# Editing a minibinder against an Hsp90 activator homolog

The target was the Activator of Hsp90 ATPase homolog 1-like protein from Arthrobacter.

Target sequence: MDSIFSHQSVDGMDGDAEGPPPATTVEITVPRDVADAFAGFTDGIHLWWPVSLTHFGEGTHPEFTDGELFEEDASGRTRLWATVLGSPSANELQLAWHHRGNPDLSTRVSISFTPAESGTRLTLTQDGWAAGETGVEQRAAAPDWEAALFSYRRFMGGA

Starting minibinder, 64 residues: MTIFEEVLEAVKDDPTQQEFFLSLYEYFKSNDLDDEYIREMERRMRYYFEFKRRRERRRRRRRR

Folding the sequences together gives this model.
Amino acid sequence: MDSIFSHQSVDGMDGDAEGPPPATTVEITVPRDVADAFAGFTDGIHLWWPVSLTHFGEGTHPEFTDGELFEEDASGRTRLWATVLGSPSANELQLAWHHRGNPDLSTRVSISFTPAESGTRLTLTQDGWAAGETGVEQRAAAPDWEAALFSYRRFMGGA
Amino acid sequence: MTIFEEVLEAVKDDPTQQEFFLSLYEYFKSNDLDDEYIREMERRMRYYFEFKRRRERRRRRRRR
């Protein structure tokens, strides 16, 4: 008598439902010192953030203020992008990124600014993805950081 | 007056911002950037000042 159905648990055989996706990492170098790179990333964001990566489009104003990163259009509509979790120094910035403006879909964006031979190395990671379909939606809504940081690098004097 | 000159005048009493925008202006001049990029940056700087002006007018109209 075979129990062919009693405990069919092919343990450890699939990876389609395992753990959260790996972190996103983007690294660039700009020919400015750490203080300038940090100021350009934060105070200058309205000058370099790609319009194609905004919710309101042309004429919108992205801004860091009062522990938030948001955009505001000419009529005063706002859309929150992130909450600042911390900036322990001018070398680091940590954000809770609110995908589609939803804090329940938050992930972590960590940005470090490290001296390099001829400037500053910026390393951005995004992690904290949920498992399953929620995590897929988070990644689909996440900024194209390569495109954003390409614009930042050009703004800060990189090729 | 160019937008860079307008920006420099607007921040003339803030040494940190003066240094940042002068540094940015020298970068634009020395890196042979194409005209479309320079005009896009000028457009964004104009959006910024128009945005600040509109925000200030809204505050004043609430008090009359």
């Amino acid at each position: 008598m075979d129990s062919i159905f009693s405990h069919q648990s092919v343990d450890g055989m699939d990876g389609d439902a395992e753990g959260p996706p790996p972190a996103t990492t983007v690294e660039i170098t700009v020919p400015r010192d750490v203080a300038d790179a940090f100021a350009g990333f934060t105070d200058g964001i309205h000058l370099w953030w790609p319009v194609s990566l905004t919710h309101f489009g042309e004429g919108t104003h992205p801004e860091f203020t009062d522990g938030e990163l948001f955009e505001e259009d000419a009529s005063g509509r706002t859309r929150l992008w992130a909450t600042v979790l911390g900036s322990p120094s001018a070398n680091e910035l940590q954000l809770a990124w609110h995908h589609r403006g939803n804090p329940d879909l938050s992930t972590r964006v960590s940005i470090s600014f490290t001296p390099a031979e001829s400037g500053t190395r910026l390393t951005l990671t995004q992690d904290g993805w949920a498992a399953g379909e929620t995590g897929v939606e988070q990644r689909a809504a996440a900024p194209d950081w390569e495109a954003a940081l390409f614009s930042y690098r050009r703004f800060m004097g990189g090729a | 007056m160019t937008i860079f000159e307008e920006v420099l005048e607007a921040v003339k009493d803030d040494p940190t911002q003066q240094e940042f925008f002068l540094s940015l202006y020298e970068y634009f001049k020395s890196n042979d950037l194409d005209d479309e990029y320079i005009r896009e940056m000028e457009r964004r700087m104009r959006y910024y000042f128009e945005f600040k002006r509109r925000r200030e007018r809204r505050r004043r109209r609430r008090r009359r």

All structures here were computed rather than measured, so every effect on binding is a prediction.

## Leu24 to Phe and Arg54 to Trp

The first candidate changed binder Leu24 to Phe and Arg54 to Trp, and came out level with the starting design in the prediction. Leu24, in the binder's second helix, had rested against target Phe155, while Arg54, in the third, only grazed target Ala74. The edited binder could not be placed reliably, leaving the contacts of the new rings unknown. The starting design remained the current lead.

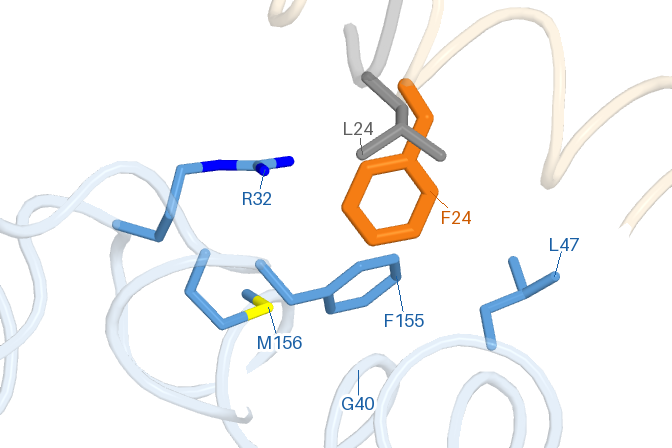
Leu24 to Phe near target Leu47, Phe155 and Met156, with the old side chain gray, the new one orange and target residues blue. The close-ups each come from a single predicted structure, whose polar contacts are dashed; a bond that most other predictions lack is treated as absent in the text.

## Glu40 to Tyr and Arg55 to Glu

With Glu40 changed to Tyr and Arg55 to Glu, both in the third helix, the candidate was expected to be a weaker binder. Glu40 had sat near the like charge of target Glu58, and Arg55 had formed salt bridges with target Glu63 and Glu72. No dependable pose emerged. Turning a positive charge negative beside those acids plausibly outweighed any relief near Glu58, although the edits were not separated. Both were dropped.

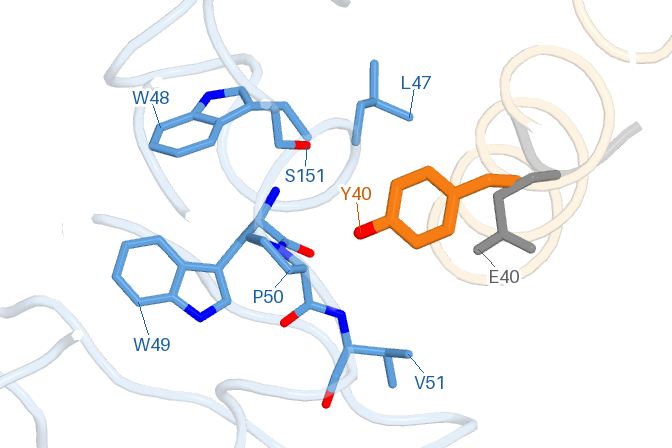
Glu40 to Tyr, shown with target Leu47, Trp48, Trp49 and Val51.

## Met45 to Arg

Changing Met45 to Arg left the candidate behind in the prediction. This third-helix methionine had lightly brushed target Leu47. The new pose was uncertain, but a charged group may have been a poor neighbor for that hydrophobic side chain. Methionine stayed.

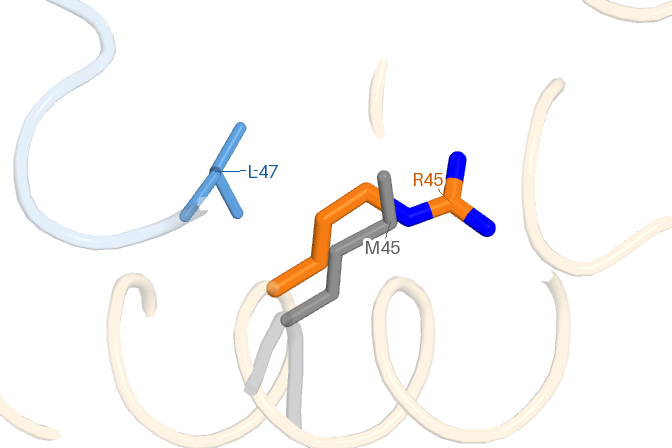
Met45 to Arg beside target Leu47.

## Phe28 to Glu

The edit of Phe28 to Glu, in the second helix, gave a candidate expected to be a stronger binder. The phenylalanine had made no consistent target contact, whereas the glutamate formed a salt bridge with target Arg154.

Binder Tyr27 lost its hydrogen bond to the Arg154 backbone, but binder Thr16 settled against target Asp43, and binder Gln17 gained hydrogen bonds to the Asp43 backbone and target His46. The benefit may have come from both the charge pair and this reseating of the helix. The candidate became the current lead.

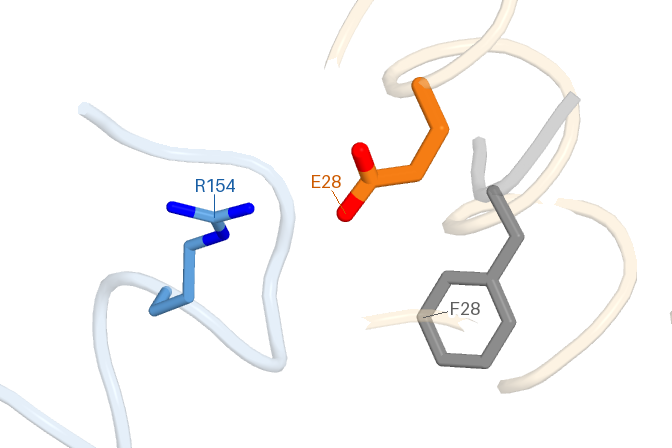
Phe28 to Glu with target Arg154.

## Arg44 to Ile and Arg58 to Tyr

Arg44 to Ile together with Arg58 to Tyr came out far behind in the prediction. Both sat in the third helix. Arg44 had lain against target Leu47 and hydrogen-bonded to the backbone of target Leu47 and Trp49. Arg58 had paired with target Glu72 and hydrogen-bonded to the backbone of target Ala74.

The candidate had no reliable pose. Isoleucine's side chain cannot donate hydrogen bonds and tyrosine lacks a positive charge, so either edit could have removed an anchor. Both arginines were retained.

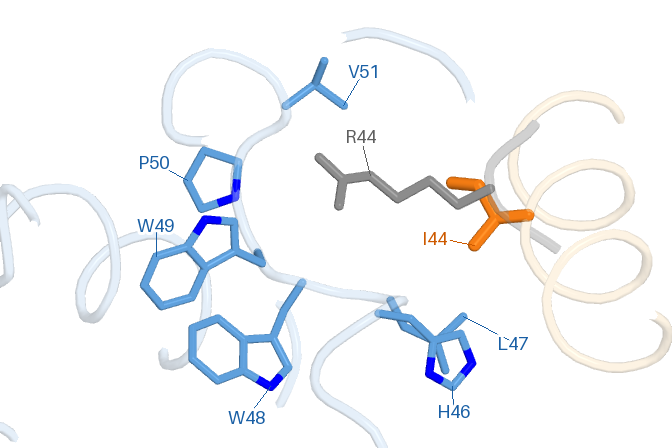
Arg44 to Ile beside the target stretch from His46 to Val51.

## Phe51 to Leu

A candidate with Phe51 changed to Leu came out ahead in the prediction. Leucine occupied the same third-helix site against target His61 and Glu72. Elsewhere, binder Phe20 and Met41 gained packing on target Leu47 and binder Arg54 gained a salt bridge with Glu72, while binder Tyr47 lost its hydrogen bond to target Glu58. The smaller side chain may have let its neighbors settle more closely. Leu51 was carried into the current lead.

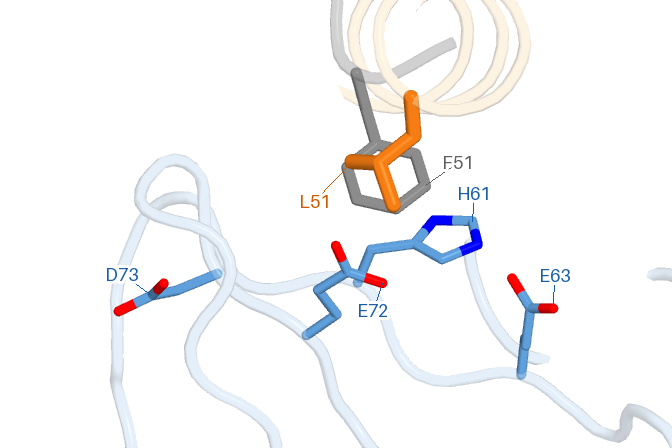
Phe51 to Leu near target His61, Glu63 and Glu72.

## Ser23 to Asn and Tyr27 to Trp

Two second-helix edits, Ser23 to Asn and Tyr27 to Trp, left predicted binding about unchanged. Position 23 traded a faint contact with target Gly158 for an equally faint one with target Arg32. Tyr27 had leaned on Gly158, and the larger tryptophan lay against target Arg154 and Gly157 instead. The pair seemed to relocate contacts without improving them, and was not kept.

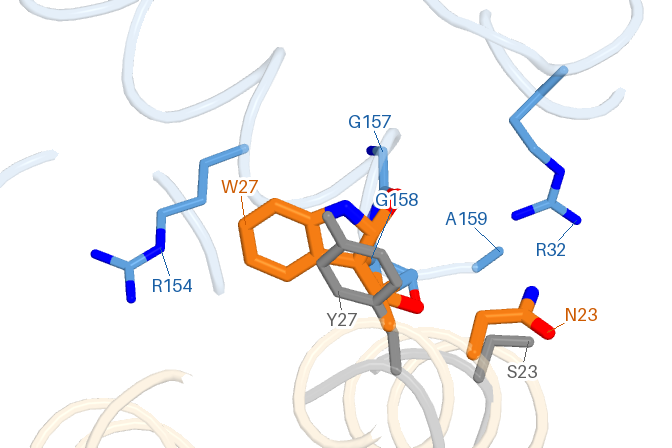
Tyr27 to Trp and Ser23 to Asn, with target Arg32, Arg154, Gly157 and Gly158.

## Leu24 to Ala

Trimming Leu24 to Ala produced a tie with the current lead in the prediction. Leucine had only skimmed target Phe155 in that lead, yet alanine packed against it, as did binder Met41. In exchange, binder Phe20 lost its packing on target Leu47, and binder Arg44 lost its hydrogen bond to that residue's backbone. These shifts apparently canceled, suggesting that size mattered little at position 24. Leucine remained.

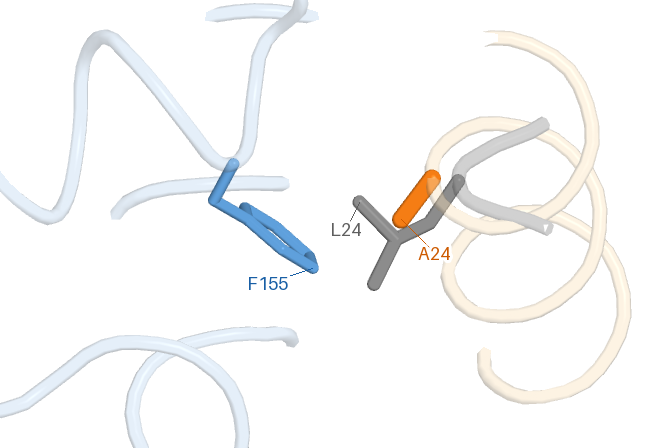
Leu24 to Ala beside target Phe155.

## Tyr27 to His and Tyr48 to Arg

Combining Tyr27 to His with Tyr48 to Arg yielded a candidate expected to be a stronger binder. Position 27 moved its contact from target Gly158 to Gly157. In the third helix, arginine lay against target His46 and His61, just as tyrosine had. Binder Arg54 lost its salt bridge with target Glu72 and its hydrogen bond to the backbone of target Asp73.

These contacts did not explain the gain. Extra positive charge might have suited this acid-rich face, but neither edit was tested alone. Both entered the current lead.

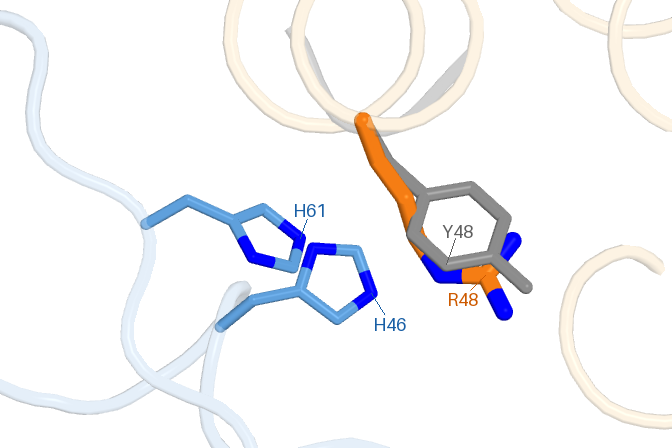
Tyr48 to Arg with target His46 and His61.

## Glu28 to Lys and Leu51 to Tyr

The prediction barely moved when Glu28 became Lys and Leu51 became Tyr. Lysine gave up the salt bridge with target Arg154 and found no steady partner. Tyrosine kept the contacts with target His61 and Glu72 and also reached target Glu63 and Phe70.

Binder Leu33 now packed on Arg154, and binder Arg54 paired with Glu72 again. Binder Tyr47 regained its hydrogen bond to target Glu58 but lost its hold on His61 and the backbone of target Gly59 and Ala74. Gains may have masked losses, and the Glu28 salt bridge was evidently dispensable in this combination. Neither edit was adopted.

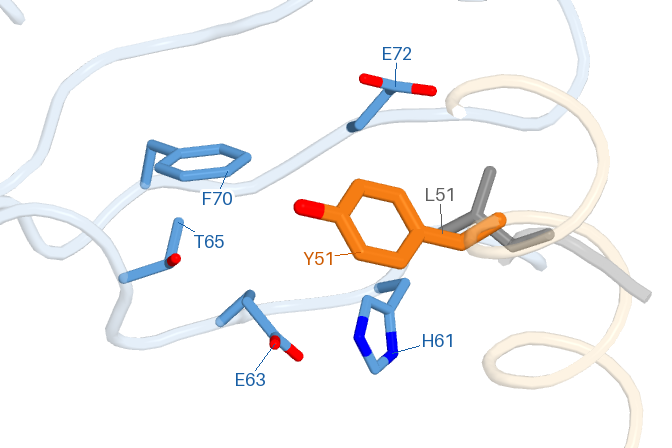
Leu51 to Tyr among target His61, Glu63, Phe70 and Glu72.

## Glu28 to Phe and Met45 to Phe

The candidate carrying Glu28 to Phe and Met45 to Phe was expected to be a much weaker binder. Glu28 had paired with target Arg154 and Met45 had packed against target Leu47, but the edited binder found no trustworthy pose. Restoring Phe28 undid an earlier favorable edit, making it a reasonable suspect, though this pair could not apportion the loss. The current lead stood.

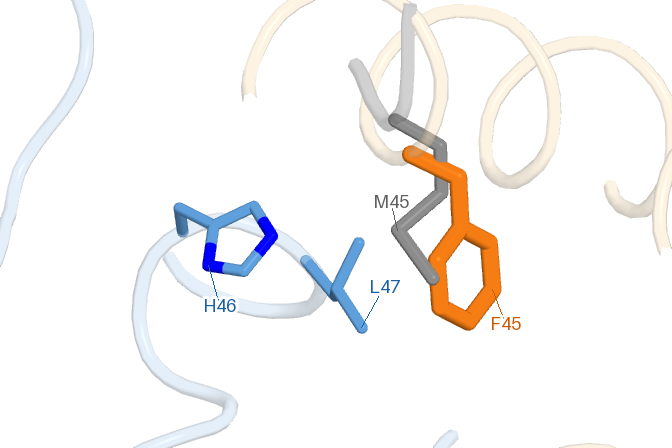
Met45 to Phe near target His46 and Leu47.

## Tyr47 to Ile

Replacing binder Tyr47 with Ile made no clear difference to predicted binding. From the third helix, tyrosine had covered target Gly59, Thr60, His61 and Ala74, with hydrogen bonds to the backbone of Gly59 and Ala74. Isoleucine touched only Gly59. Binder Arg54 may have compensated by pairing with target Glu72, hydrogen-bonding to the backbone of target Asp73 and packing on Ala74. Tyrosine was kept.

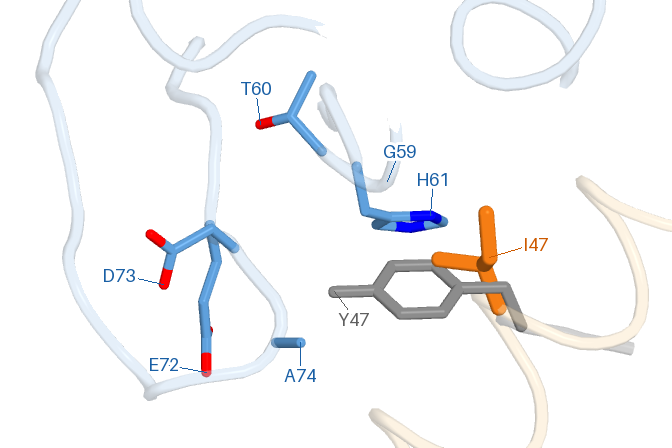
Tyr47 to Ile with target Gly59, Thr60, His61 and Ala74.

## Arg59 to Gly

Binder Arg59 to Gly finished even with the current lead in the prediction. Neither residue made a lasting target contact from this spot late in the third helix. Glycine tends to loosen helices, but no cost showed here, perhaps because it lay so near the chain's end. The edit was set aside.

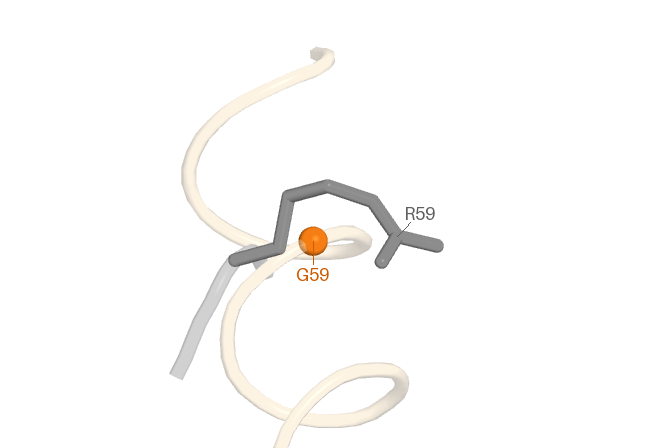
Arg59 to Gly, with no target residue close enough to be drawn.

## Tyr47 to Leu

With binder Tyr47 changed to Leu, the candidate was expected to bind about as well as the current lead. Leucine preserved packing on target Gly59, Thr60 and His61, but lost the Ala74 contact and the tyrosine's hydrogen bonds. Binder Arg54 again engaged target Glu72 and the Asp73 backbone. Together with the isoleucine result, this suggested that neither ring nor hydroxyl was essential. Tyr47 stayed in place.

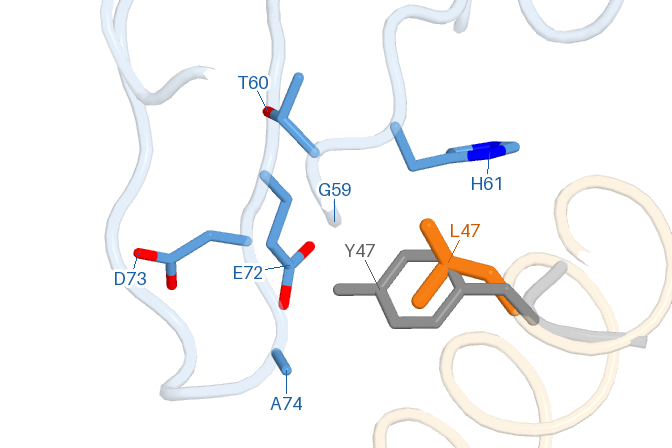
Tyr47 to Leu with target Gly59, Thr60, His61 and Ala74.

## Thr16 to Asp

The single edit of Thr16 to Asp put the candidate far behind in the prediction. In the second helix, neutral threonine had nestled against target Asp43. Aspartate placed a negative charge beside that acid, and repulsion was the likeliest cause of the large drop. The edit was discarded.

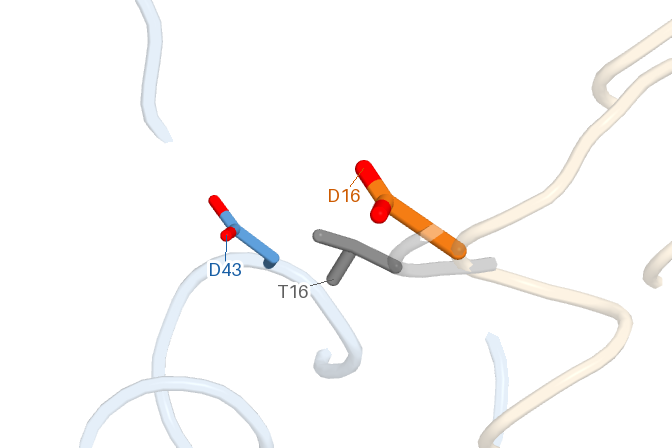
Thr16 to Asp beside target Asp43.

## Arg43 to Lys and Met45 to Phe

Arg43 to Lys with Met45 to Phe, both in the third helix, came out ahead in the prediction. Arginine had scarcely reached target Glu58, whereas lysine formed a salt bridge with it. Phenylalanine kept methionine's contact with target Leu47 and extended to target His46.

Binder Tyr47 hydrogen-bonded to Glu58 while releasing target His61 and the Gly59 backbone. Binder Arg54 engaged target Ala74 and the Asp73 backbone, and binder Arg44 lost a hydrogen bond to the His46 backbone. The charge pair and the broader packing could each have helped. Phe45 was tolerated here, which pointed further toward Phe28 as the trouble in their earlier pairing. Both edits were kept.

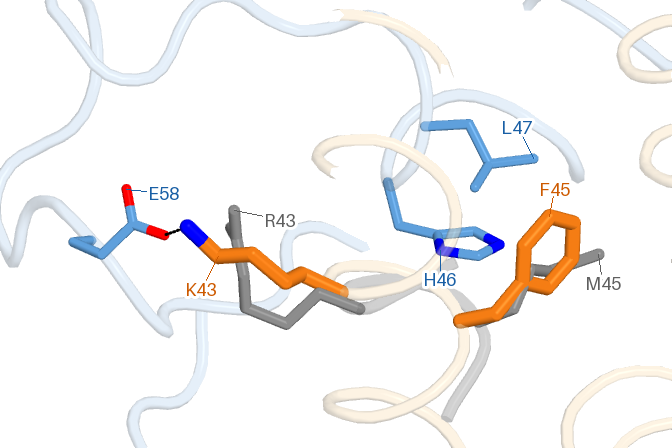
Met45 to Phe and Arg43 to Lys, with target His46, Leu47 and Glu58.

## The final design

That candidate was the best overall. It carried His27, Glu28, Lys43, Phe45, Arg48 and Leu51, had a confidently modeled interface, and was expected to be a much stronger binder than the starting design.

Final sequence: MTIFEEVLEAVKDDPTQQEFFLSLYEHEKSNDLDDEYIREMEKRFRYRFELKRRRERRRRRRRR

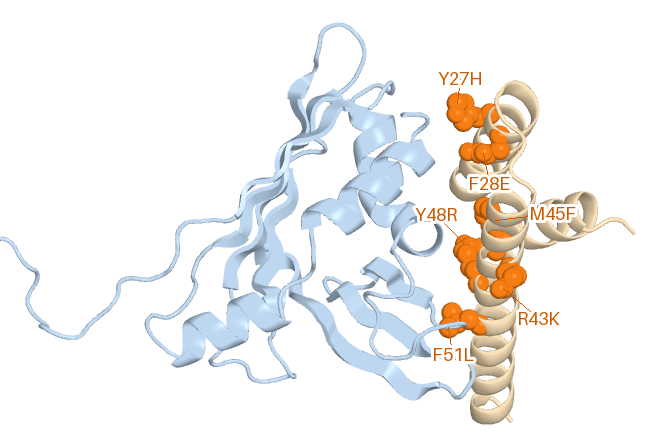
The whole final complex, with the target pale blue, the binder pale orange and side chains that differ from the start as orange spheres.

## What the predictions favored

The predictions favored hydrophobic cover for target Leu47, supplied by binder Phe20, Met41 and Phe45, with Phe20 also reaching target Phe155. Beside this patch, neutral Thr16 and Gln17 met target Asp43 and His46, and binder Arg44 donated hydrogen bonds to the target backbone.

Around that center, they favored complementary charges. Binder Glu28 and Asp34 faced target Arg154, binder Lys43 met target Glu58, and binder Arg55 and Arg58 served the acidic patch of target Glu63 and Glu72. Against target His61, leucine was preferred to phenylalanine at binder position 51, and Arg48 fitted alongside it. Binder positions 24, 47 and 59 tolerated smaller residues without gain.

The predictions argued against an acid at binder position 16, arginine at 45 and phenylalanine at 28. They also discouraged replacing Arg44, Arg55 or Arg58, though that evidence came only from paired edits with uncertain poses.